# Mutating a minibinder against a type III secretion system chaperone

The target is a type III secretion system chaperone from a Candidatus Competibacteraceae bacterium.

Target sequence: MSDIEQLQLTMKALGPILQPELISQHSATQWSILFDEDTLIELEYDPQLKQLSLCSALGSPAQDRLLSTLQASLVYNFLWKNTGGIVLALNAPDGELMQLYQLALDEYDTQLLCSVIANFAEKAATWRKLLAAGGINLDDAGVVPSDTLPLNPDTAIRV

Starting binder: MSERQEAKAEVDEEVKGASAEQVQAFVEATKAEANEMTEKGEASNETRILALRVQAYLKYLKENR

Computed backbone of the complex, before any changes:
Amino acid sequence: MSDIEQLQLTMKALGPILQPELISQHSATQWSILFDEDTLIELEYDPQLKQLSLCSALGSPAQDRLLSTLQASLVYNFLWKNTGGIVLALNAPDGELMQLYQLALDEYDTQLLCSVIANFAEKAATWRKLLAAGGINLDDAGVVPSDTLPLNPDTAIRV
Amino acid sequence: MSERQEAKAEVDEEVKGASAEQVQAFVEATKAEANEMTEKGEASNETRILALRVQAYLKYLKENR
Repeated sequence: MSDIEQLQLTMKALGPILQPELISQHSATQWSILFDEDTLIELEYDPQLKQLSLCSALGSPAQDRLLSTLQASLVYNFLWKNTGGIVLALNAPDGELMQLYQLALDEYDTQLLCSVIANFAEKAATWRKLLAAGGINLDDAGVVPSDTLPLNPDTAIRV
Repeated sequence: MSERQEAKAEVDEEVKGASAEQVQAFVEATKAEANEMTEKGEASNETRILALRVQAYLKYLKENR
């Protein structure tokens, strides 16, 4: 069975386990999973790299918090070992903040993939709430609770 | 405009004057179409657009409760 065929079977098995709002496929190697009411995860498999990429749009901060939010995102990326490899980026200069993760698929383990997807979606939902509330104000950076920034409870201490 | 932004704009226009029950019906119909296309192996960029529309409908319902 090819890697793509194995991944397609694994993706079909996710529904009963994750119980998302929707799992849809839009090519042999591309899927979308919708969690909660509005957290959408896009997945793409690269068969040459044997790598699955996860991507979710988080939104944009209020304009007066754009700089501070982007600075906080860069600090988040500096601490990538503490974030489990999740990375934040803009999709364009005037675009949205994106959450990204890449997973090498050496074995097609449904339980591992469910765990990775669920954790990714939870972190994305947290960032989406933060951005919907306007973004990060650096004047309050020392009081930001750990639940507001996924995976980085010590960010203010380590800088 | 990205496909996500376009889907959001179309949904925003469609939900004007609609009740929450009507928007929930849009959610269920759109989910059913996306699921059917995926199960039949007729996946295309259209299924991605349907997923984006479901996201936008659900966001509207959440914000207007």

All structures here are computer models, and all effects on binding are predicted from them rather than measured.

## Round 1: K31V/N45Q/K59V

Problem: In the starting binder, our first incumbent, Lys31 on helix 2 salt-bridges target Glu21 and hydrogen-bonds to its backbone. On helix 3, Asn45 grazes target His26 and Lys59 lies near target Arg128. Does K31V/N45Q/K59V hurt predicted binding?

Solution: Yes, badly. No reliable complex emerges. Valine cannot replace the lysine's bonds to Glu21, a possible cause.

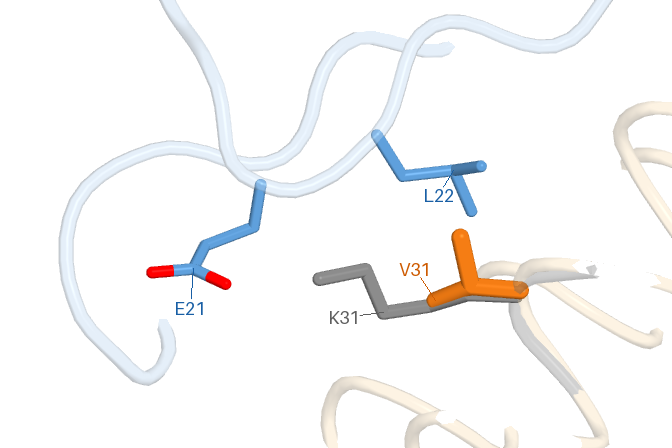
K31V on the incumbent's pose near Glu21 and Leu22, with the old side chain gray, the new orange and target residues blue. The close-ups each come from a single predicted structure, whose polar contacts are dashed; the text counts only contacts that most of the models share.

## Round 2: R4E/N35D/S44T

Problem: Binder Arg4, on helix 1, rests on target Ala57 and salt-bridges Glu96. Binder Asn35 brushes target Leu22 and Ile23, and the loop residue Ser44 brushes Gln25 and His26. Might R4E/N35D/S44T be expected to bind more poorly?

Solution: Yes, far more poorly, with no dependable placement. Reversing the charge opposite Glu96 may turn attraction into repulsion.

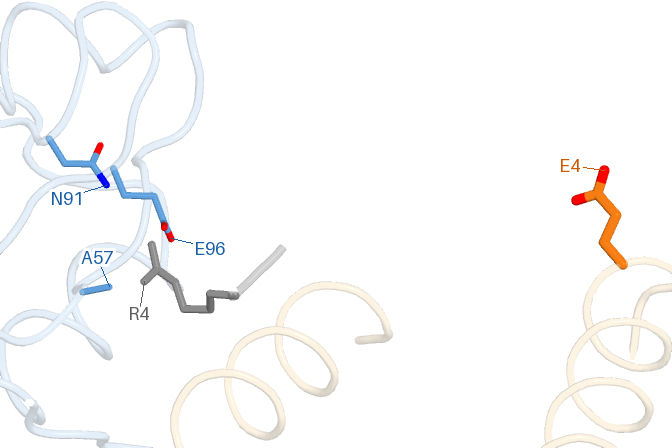
R4E on the incumbent's pose, with target Ala57, Asn91 and Glu96.

## Round 3: L52E/V54G/K62R

Problem: Along binder helix 3, Leu52 lies against target Leu40, Val54 against Leu34, and Lys62 against Glu37 while pairing with Asp38. Say we engineer in L52E/V54G/K62R. Gain, loss, or no real change?

Solution: A large predicted loss, and docking becomes uncertain. Two hydrophobic contacts are probably sacrificed, and glycine may also loosen the helix.

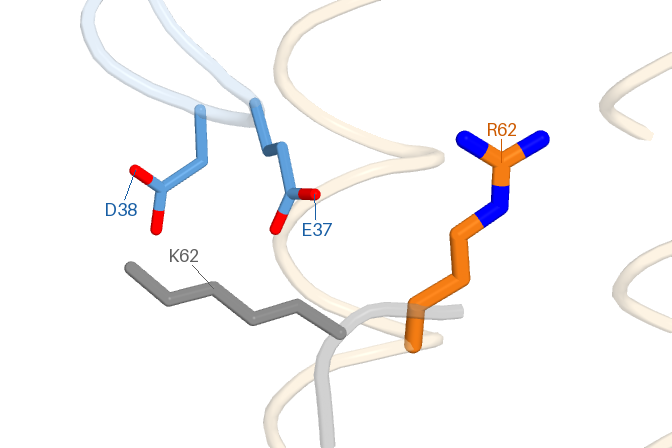
K62R on the incumbent's pose, with target Glu37 and Asp38.

## Round 4: N35K/R48K/R65F

Problem: Binder Asn35 skims target Leu22 and Ile23, Arg48 lies on target His26 and salt-bridges Glu42, and the terminal Arg65 has no steady partner. Is the interaction likely to be reinforced by N35K/R48K/R65F?

Solution: Yes, likely reinforced, and this becomes the incumbent. Lys48 gives up the salt bridge but stays on His26, adding a hydrogen bond through its own backbone. Lys35 only grazes Leu22 and Phe65 makes no lasting contact. The new bond may help, but no mutation is isolated.

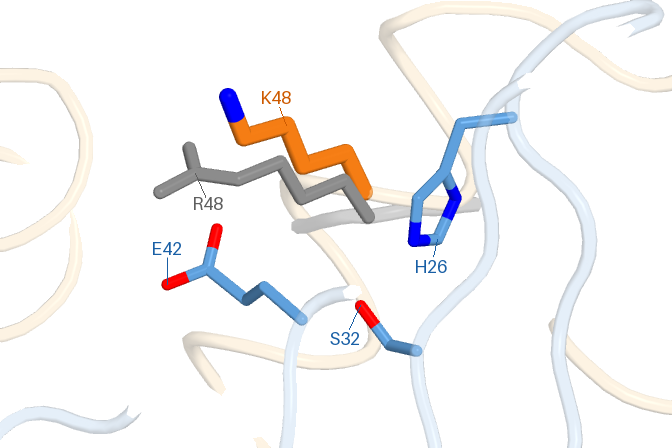
R48K with target His26, Ser32 and Glu42.

## Round 5: K48E/Q55E/K62R

Problem: Binder Lys48 holds target His26, Gln55 meets target Leu40 and Asp38, bonding to the latter's backbone, and Lys62 pairs with target Glu37. Does K48E/Q55E/K62R hurt predicted binding?

Solution: Yes, severely, leaving no trustworthy complex. Two new carboxylates face an already acidic surface, so repulsion is plausible.

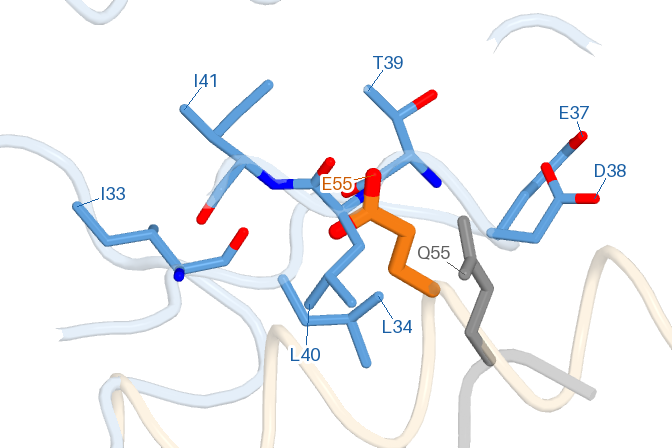
Q55E on the incumbent's pose, with target residues including Leu34, Asp38 and Leu40.

## Round 6: E6L/A18Y/L52Y

Problem: Binder Glu6 in helix 1 and Ala18 in a loop have no steady target contacts, and Leu52 now only grazes target Leu40. Might E6L/A18Y/L52Y be expected to bind more poorly?

Solution: No; it should bind better, and all three carry forward. Tyr52 lies against Leu40 and target Glu42 and hydrogen-bonds to the latter. A ring tipped with a hydroxyl suits this mixed patch and is the likeliest contributor, since Leu6 and Tyr18 stay out of contact.

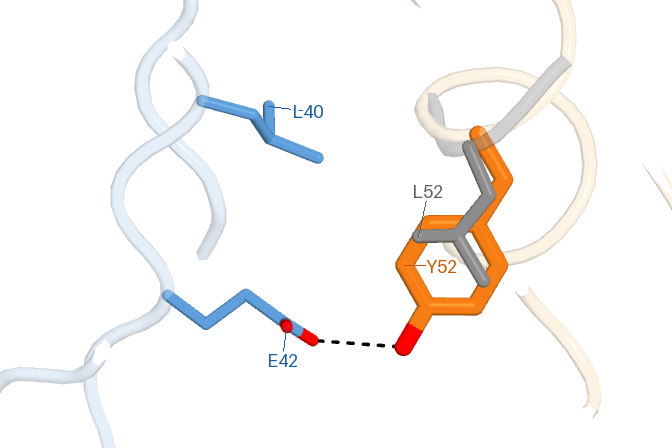
L52Y with target Leu40 and Glu42.

## Round 7: S44Y

Problem: Binder Ser44, in the loop before helix 3, now shares a backbone-to-backbone hydrogen bond with target His26. Say we introduce S44Y. Gain, loss, or no real change?

Solution: A large predicted loss. Tyr44 merely brushes Gln25 and His26, the backbone bond disappears, and binder Leu58 and Lys62 lose target Asp38. A side chain can thus govern a backbone bond, perhaps because only a small one lets the loop approach.

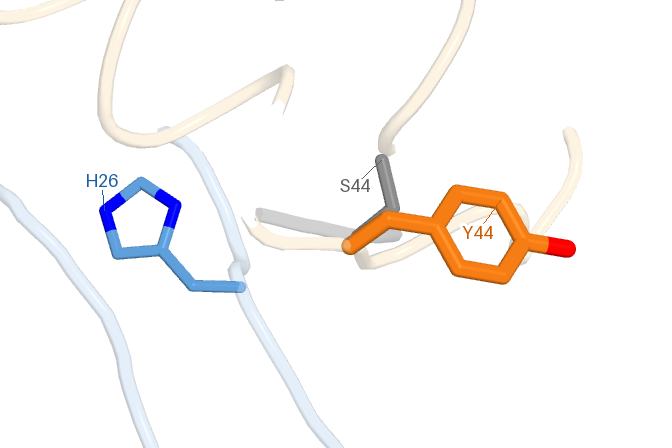
S44Y with target His26.

## Round 8: K31L/S44D/Y52L

Problem: Binder Lys31 pairs with target Glu21, Ser44 bonds to His26, and Tyr52 covers Leu40 and Glu42. Is the interaction likely to be reinforced by K31L/S44D/Y52L?

Solution: No, likely undermined, and severely. The binder finds no convincing position. Three polar contacts are at risk together, so blame cannot be divided.

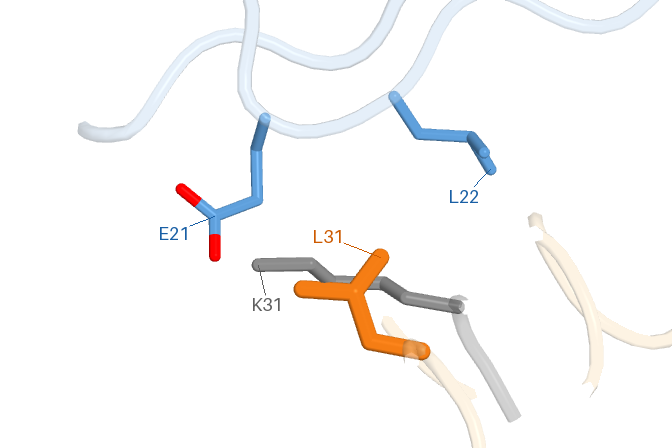
K31L with target Glu21 and Leu22.

## Round 9: K31L/S44H/T47D

Problem: Binder Lys31 and Ser44 hold target Glu21 and His26, while Thr47, on helix 3, hydrogen-bonds to His26 and the Gln25 backbone. Does K31L/S44H/T47D hurt predicted binding?

Solution: Yes, greatly. Leu31 settles against Glu21 and Leu22 without a salt bridge, while His44 and Asp47 retain only glancing contacts. Added packing apparently cannot repay the lost polar bonds.

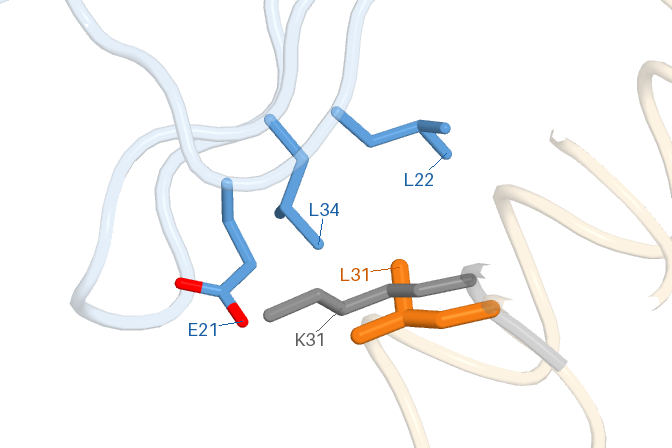
K31L with target Glu21, Leu22 and Leu34.

## Round 10: K35N

Problem: Binder Lys35, on helix 2, just reaches target Leu22. Might K35N, restoring the original residue, be expected to bind more poorly?

Solution: No; it should bind better, and it becomes the incumbent. Asn35 only skims Leu22 and Ile23, which explains little. Elsewhere, binder Gln55 regains target Leu34 and moves its hydrogen bond from the Asp38 backbone to that of Glu37, so the benefit may be indirect. Round 4 probably owed its gain to its other mutations.

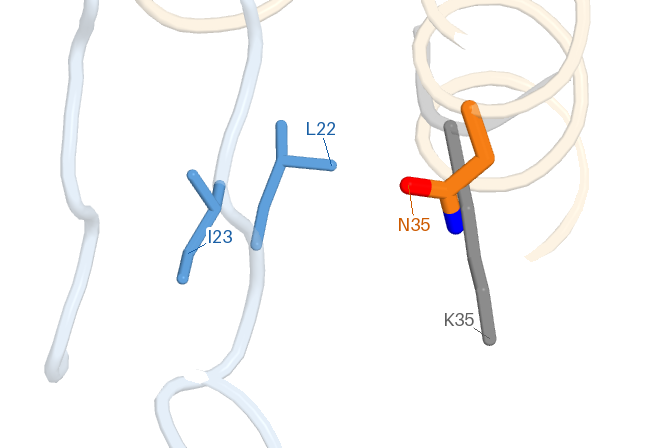
K35N with target Leu22 and Ile23.

## Round 11: K62E

Problem: Binder Lys62, late in helix 3, salt-bridges both Glu37 and Asp38 in a target loop. Say we introduce K62E. Gain, loss, or no real change?

Solution: A large predicted loss, with no reliable docking. This single mutation sets an acid opposite two acids, strongly suggesting that charge matters here.

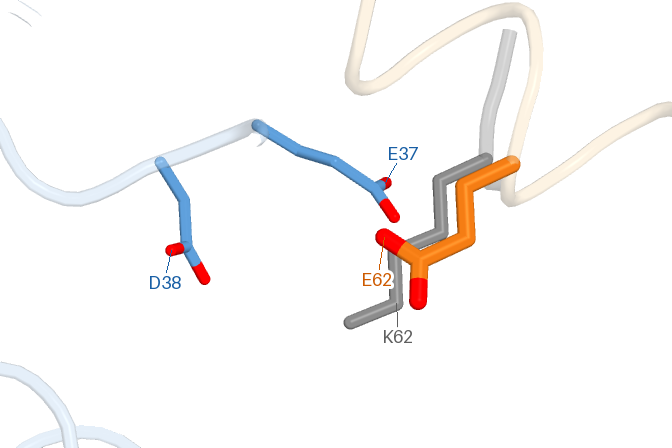
K62E with target Glu37 and Asp38.

## Round 12: S2T/T38I/F65R

Problem: Binder Ser2 grazes target Glu96, Thr38 on helix 2 hydrogen-bonds to the target's Gln25 backbone, and Phe65 has no steady partner. Is the interaction likely to be reinforced by S2T/T38I/F65R?

Solution: No, likely undermined. Ile38 lies against target Ser24 and Gln25, Thr2 has no lasting contact, and Arg65 brushes Glu37. Binder Gln55 and Lys59 both lose Glu37, which may explain the decline.

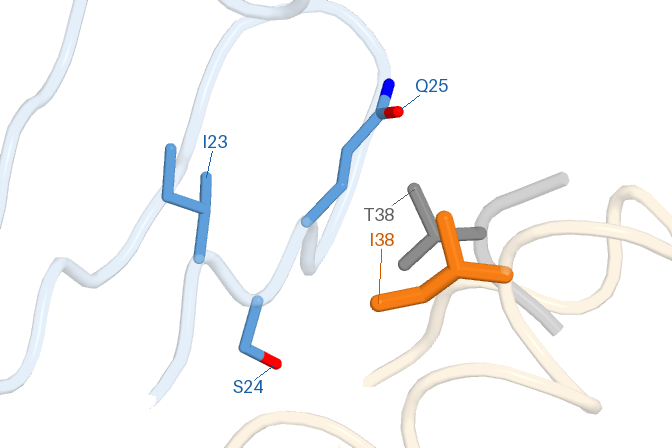
T38I with target Ile23, Ser24 and Gln25.

## Round 13: A34P/Y52W/L58K

Problem: Binder Ala34 sits on target Leu22, Tyr52 spans Leu40 and Glu42, and Leu58 rests against Glu21 and Glu37. Does A34P/Y52W/L58K hurt predicted binding?

Solution: Yes, heavily, and no credible complex forms. Proline may distort helix 2, and tryptophan lacks the hydroxyl that reaches Glu42. Any benefit from lysine near the acids is hidden.

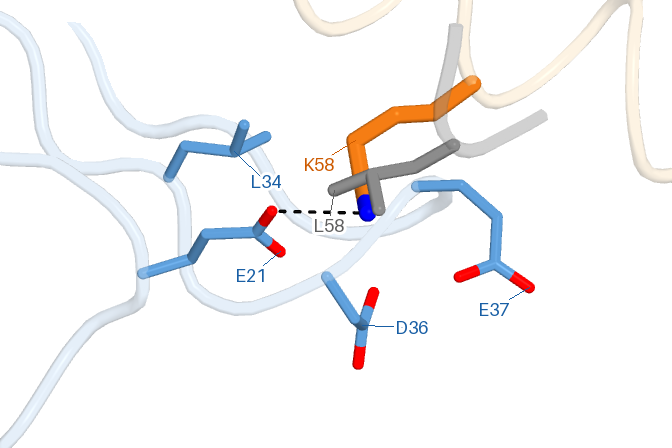
L58K with target Glu21, Leu34, Asp36 and Glu37.

## Round 14: S2T

Problem: Binder Ser2, at the N-terminus, makes glancing contact with target Glu96. Might S2T alone be expected to bind more poorly?

Solution: No; binding should be similar, and the incumbent stays. Thr2 brushes target Asn91 instead, apparently trading one marginal contact for another.

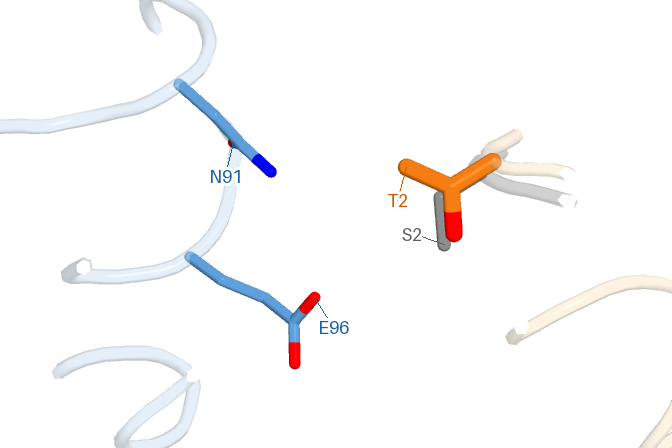
S2T with target Asn91 and Glu96.

## Round 15: S44Q/Q55E/K59R

Problem: Binder Ser44 bonds to target His26. Gln55 touches target Leu34, Leu40 and Glu37, bonding to the Glu37 backbone, and Lys59 touches Glu37 and salt-bridges Asp38. Say we engineer in S44Q/Q55E/K59R. Gain, loss, or no real change?

Solution: A large predicted loss, without a settled pose. Arginine keeps the charge, so suspicion falls more on the enlarged residue 44 and on Glu55, which lacks glutamine's hydrogen-bond donor.

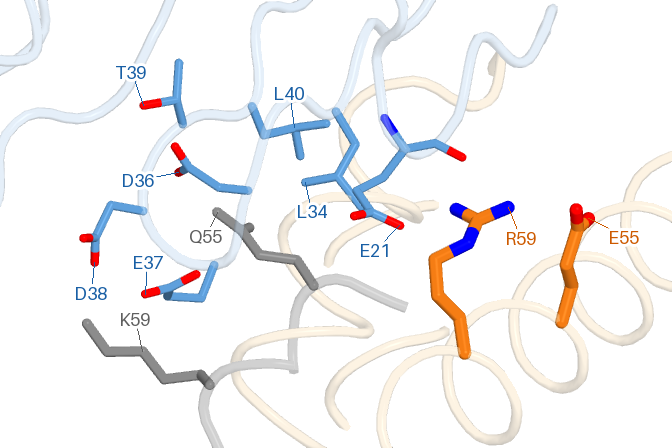
Q55E and K59R on the incumbent's pose, with target residues including Leu34, Glu37, Asp38 and Leu40.

## Round 16: A32E/N35E/Q55L

Problem: Binder Ala32 has no steady contact, Asn35 skims target Leu22 and Ile23, and Gln55 bonds to the target's Glu37 backbone beside Leu34 and Leu40. Is the interaction likely to be reinforced by A32E/N35E/Q55L?

Solution: No, likely much undermined, with docking unresolved. Leucine cannot supply that hydrogen bond, and two extra acids may be unwelcome.

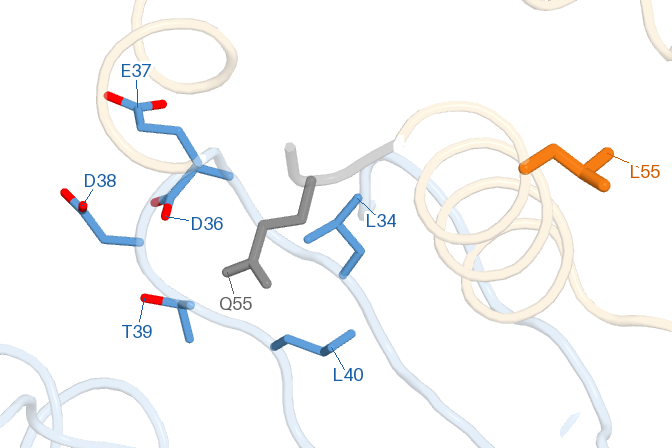
Q55L on the incumbent's pose, with target residues including Leu34, Glu37 and Leu40.

## Round 17: S2T/F26H/T38I

Problem: Binder Ser2 grazes target Glu96, Phe26 on helix 2 has no steady partner, and Thr38 bonds to the target's Gln25 backbone. Does S2T/F26H/T38I hurt predicted binding?

Solution: No, it helps, and all three carry forward. Ile38 covers target Ser24 and Gln25, and binder Thr47 gains a backbone hydrogen bond to Ser24, although Lys48 loses its bond to target His26. Thr2 brushes Asn91, and the binder's own His26 makes no steady contact.

Round 12 shares S2T/T38I yet declines, so the difference lies in adding F26H, keeping Phe65, or both. Neither residue steadily touches the target, leaving the mechanism unclear.

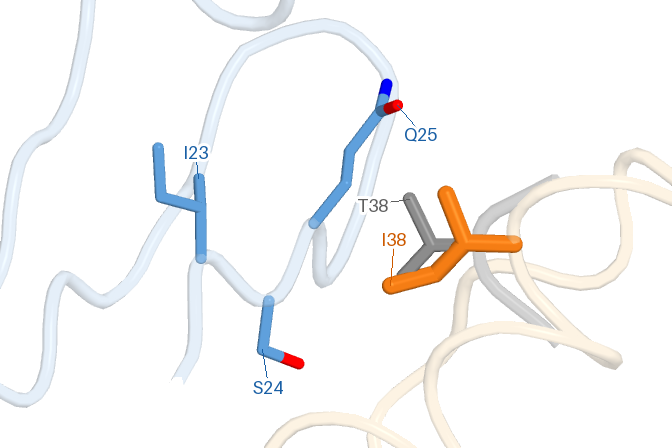
T38I with target Ile23, Ser24 and Gln25.

## Round 18: K31V/S44F/K59E

Problem: Binder Lys31 grips target Glu21, Ser44 bonds to target His26, and Lys59 pairs with Asp38. Might K31V/S44F/K59E be expected to bind more poorly?

Solution: Yes, much poorer binding is expected. Val31 and Phe44 barely reach their partners. Glu59 gains a salt bridge to target Arg128 but crowds the like-charged Asp38. One new ion pair apparently cannot offset these losses.

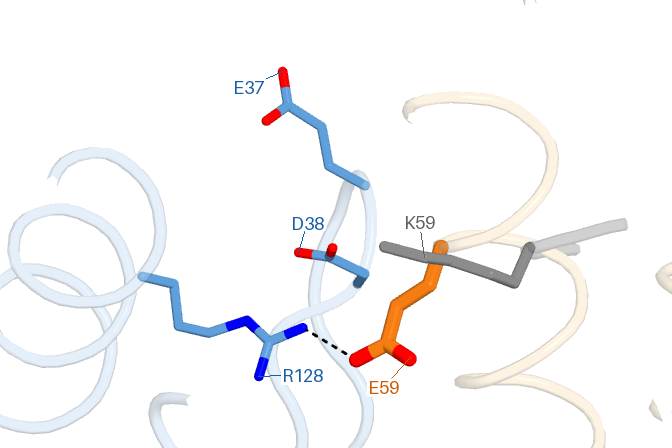
K59E with target Glu37, Asp38 and Arg128.

## Round 19: I38M/A43V/K62L

Problem: Binder Ile38 covers target Ser24 and Gln25, Ala43 in the loop meets target Gln25 and His26, and Lys62 rests on Glu37. Say we engineer in I38M/A43V/K62L. Gain, loss, or no real change?

Solution: A large predicted loss. Met38 shifts to Ile23 and Ser24, Val43 additionally reaches Ser27, and Leu62 loses contact. Two hydrogen bonds to target His26 appear, but those to Glu21, Ser24 and Glu37 vanish. Extra bulk may displace the binder, and losing the charge at 62 may contribute.

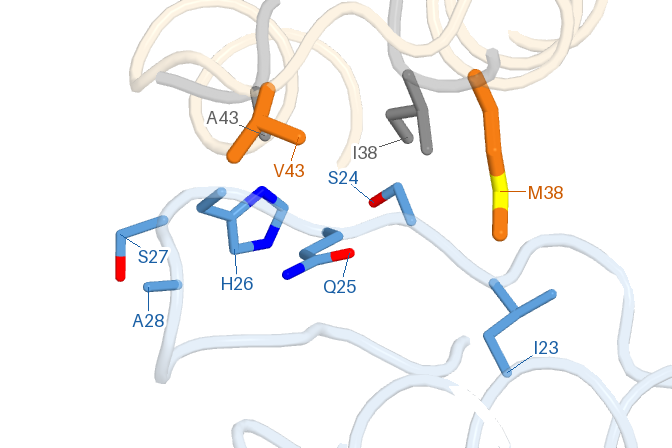
A43V and I38M with the target stretch from Ile23 to Ala28.

## The resulting design

The best design comes from round 17. It carries S2T/E6L/A18Y/F26H/T38I/R48K/L52Y/R65F and is predicted to bind far better than the start, with a confidently modelled interface.

Final binder: MTERQLAKAEVDEEVKGYSAEQVQAHVEATKAEANEMIEKGEASNETKILAYRVQAYLKYLKENF

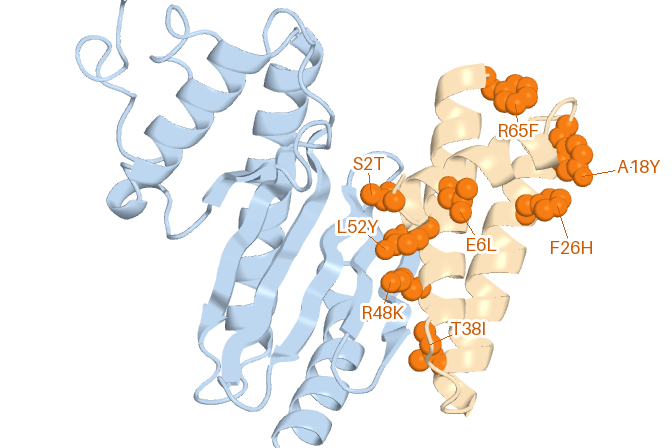
The final complex, with the target pale blue, the binder pale orange and side chains that differ from the start as orange spheres.

## What does this target want?

Along the target strand from Glu21 to His26, the predictions favor binder Lys31 for charge pairing, small Ala34 and Ala43 for close packing, and Ser44 and Thr47 for hydrogen bonds. Every replacement of Ser44 fares badly, though only tyrosine is tested alone. Ile38 and Lys48 also fit here, while position 35 prefers asparagine to lysine.

Over target Leu34, Leu40 and Glu42, the models favor hydrophobic Val54 and the ring and hydroxyl of Tyr52. At the acidic Glu37–Asp38 loop, they favor Gln55 as a hydrogen-bond donor, Leu58 for packing, and lysines at 59 and 62. Binder Arg4 supplies another positive charge opposite target Glu96.

The predictions argue against acids facing these acidic sites, bulk in the loop at 43 and 44, and glycine or proline in the contacting helices. The firmest warnings concern S44Y and K62E, each tested alone; the rest are inferred from combined mutations.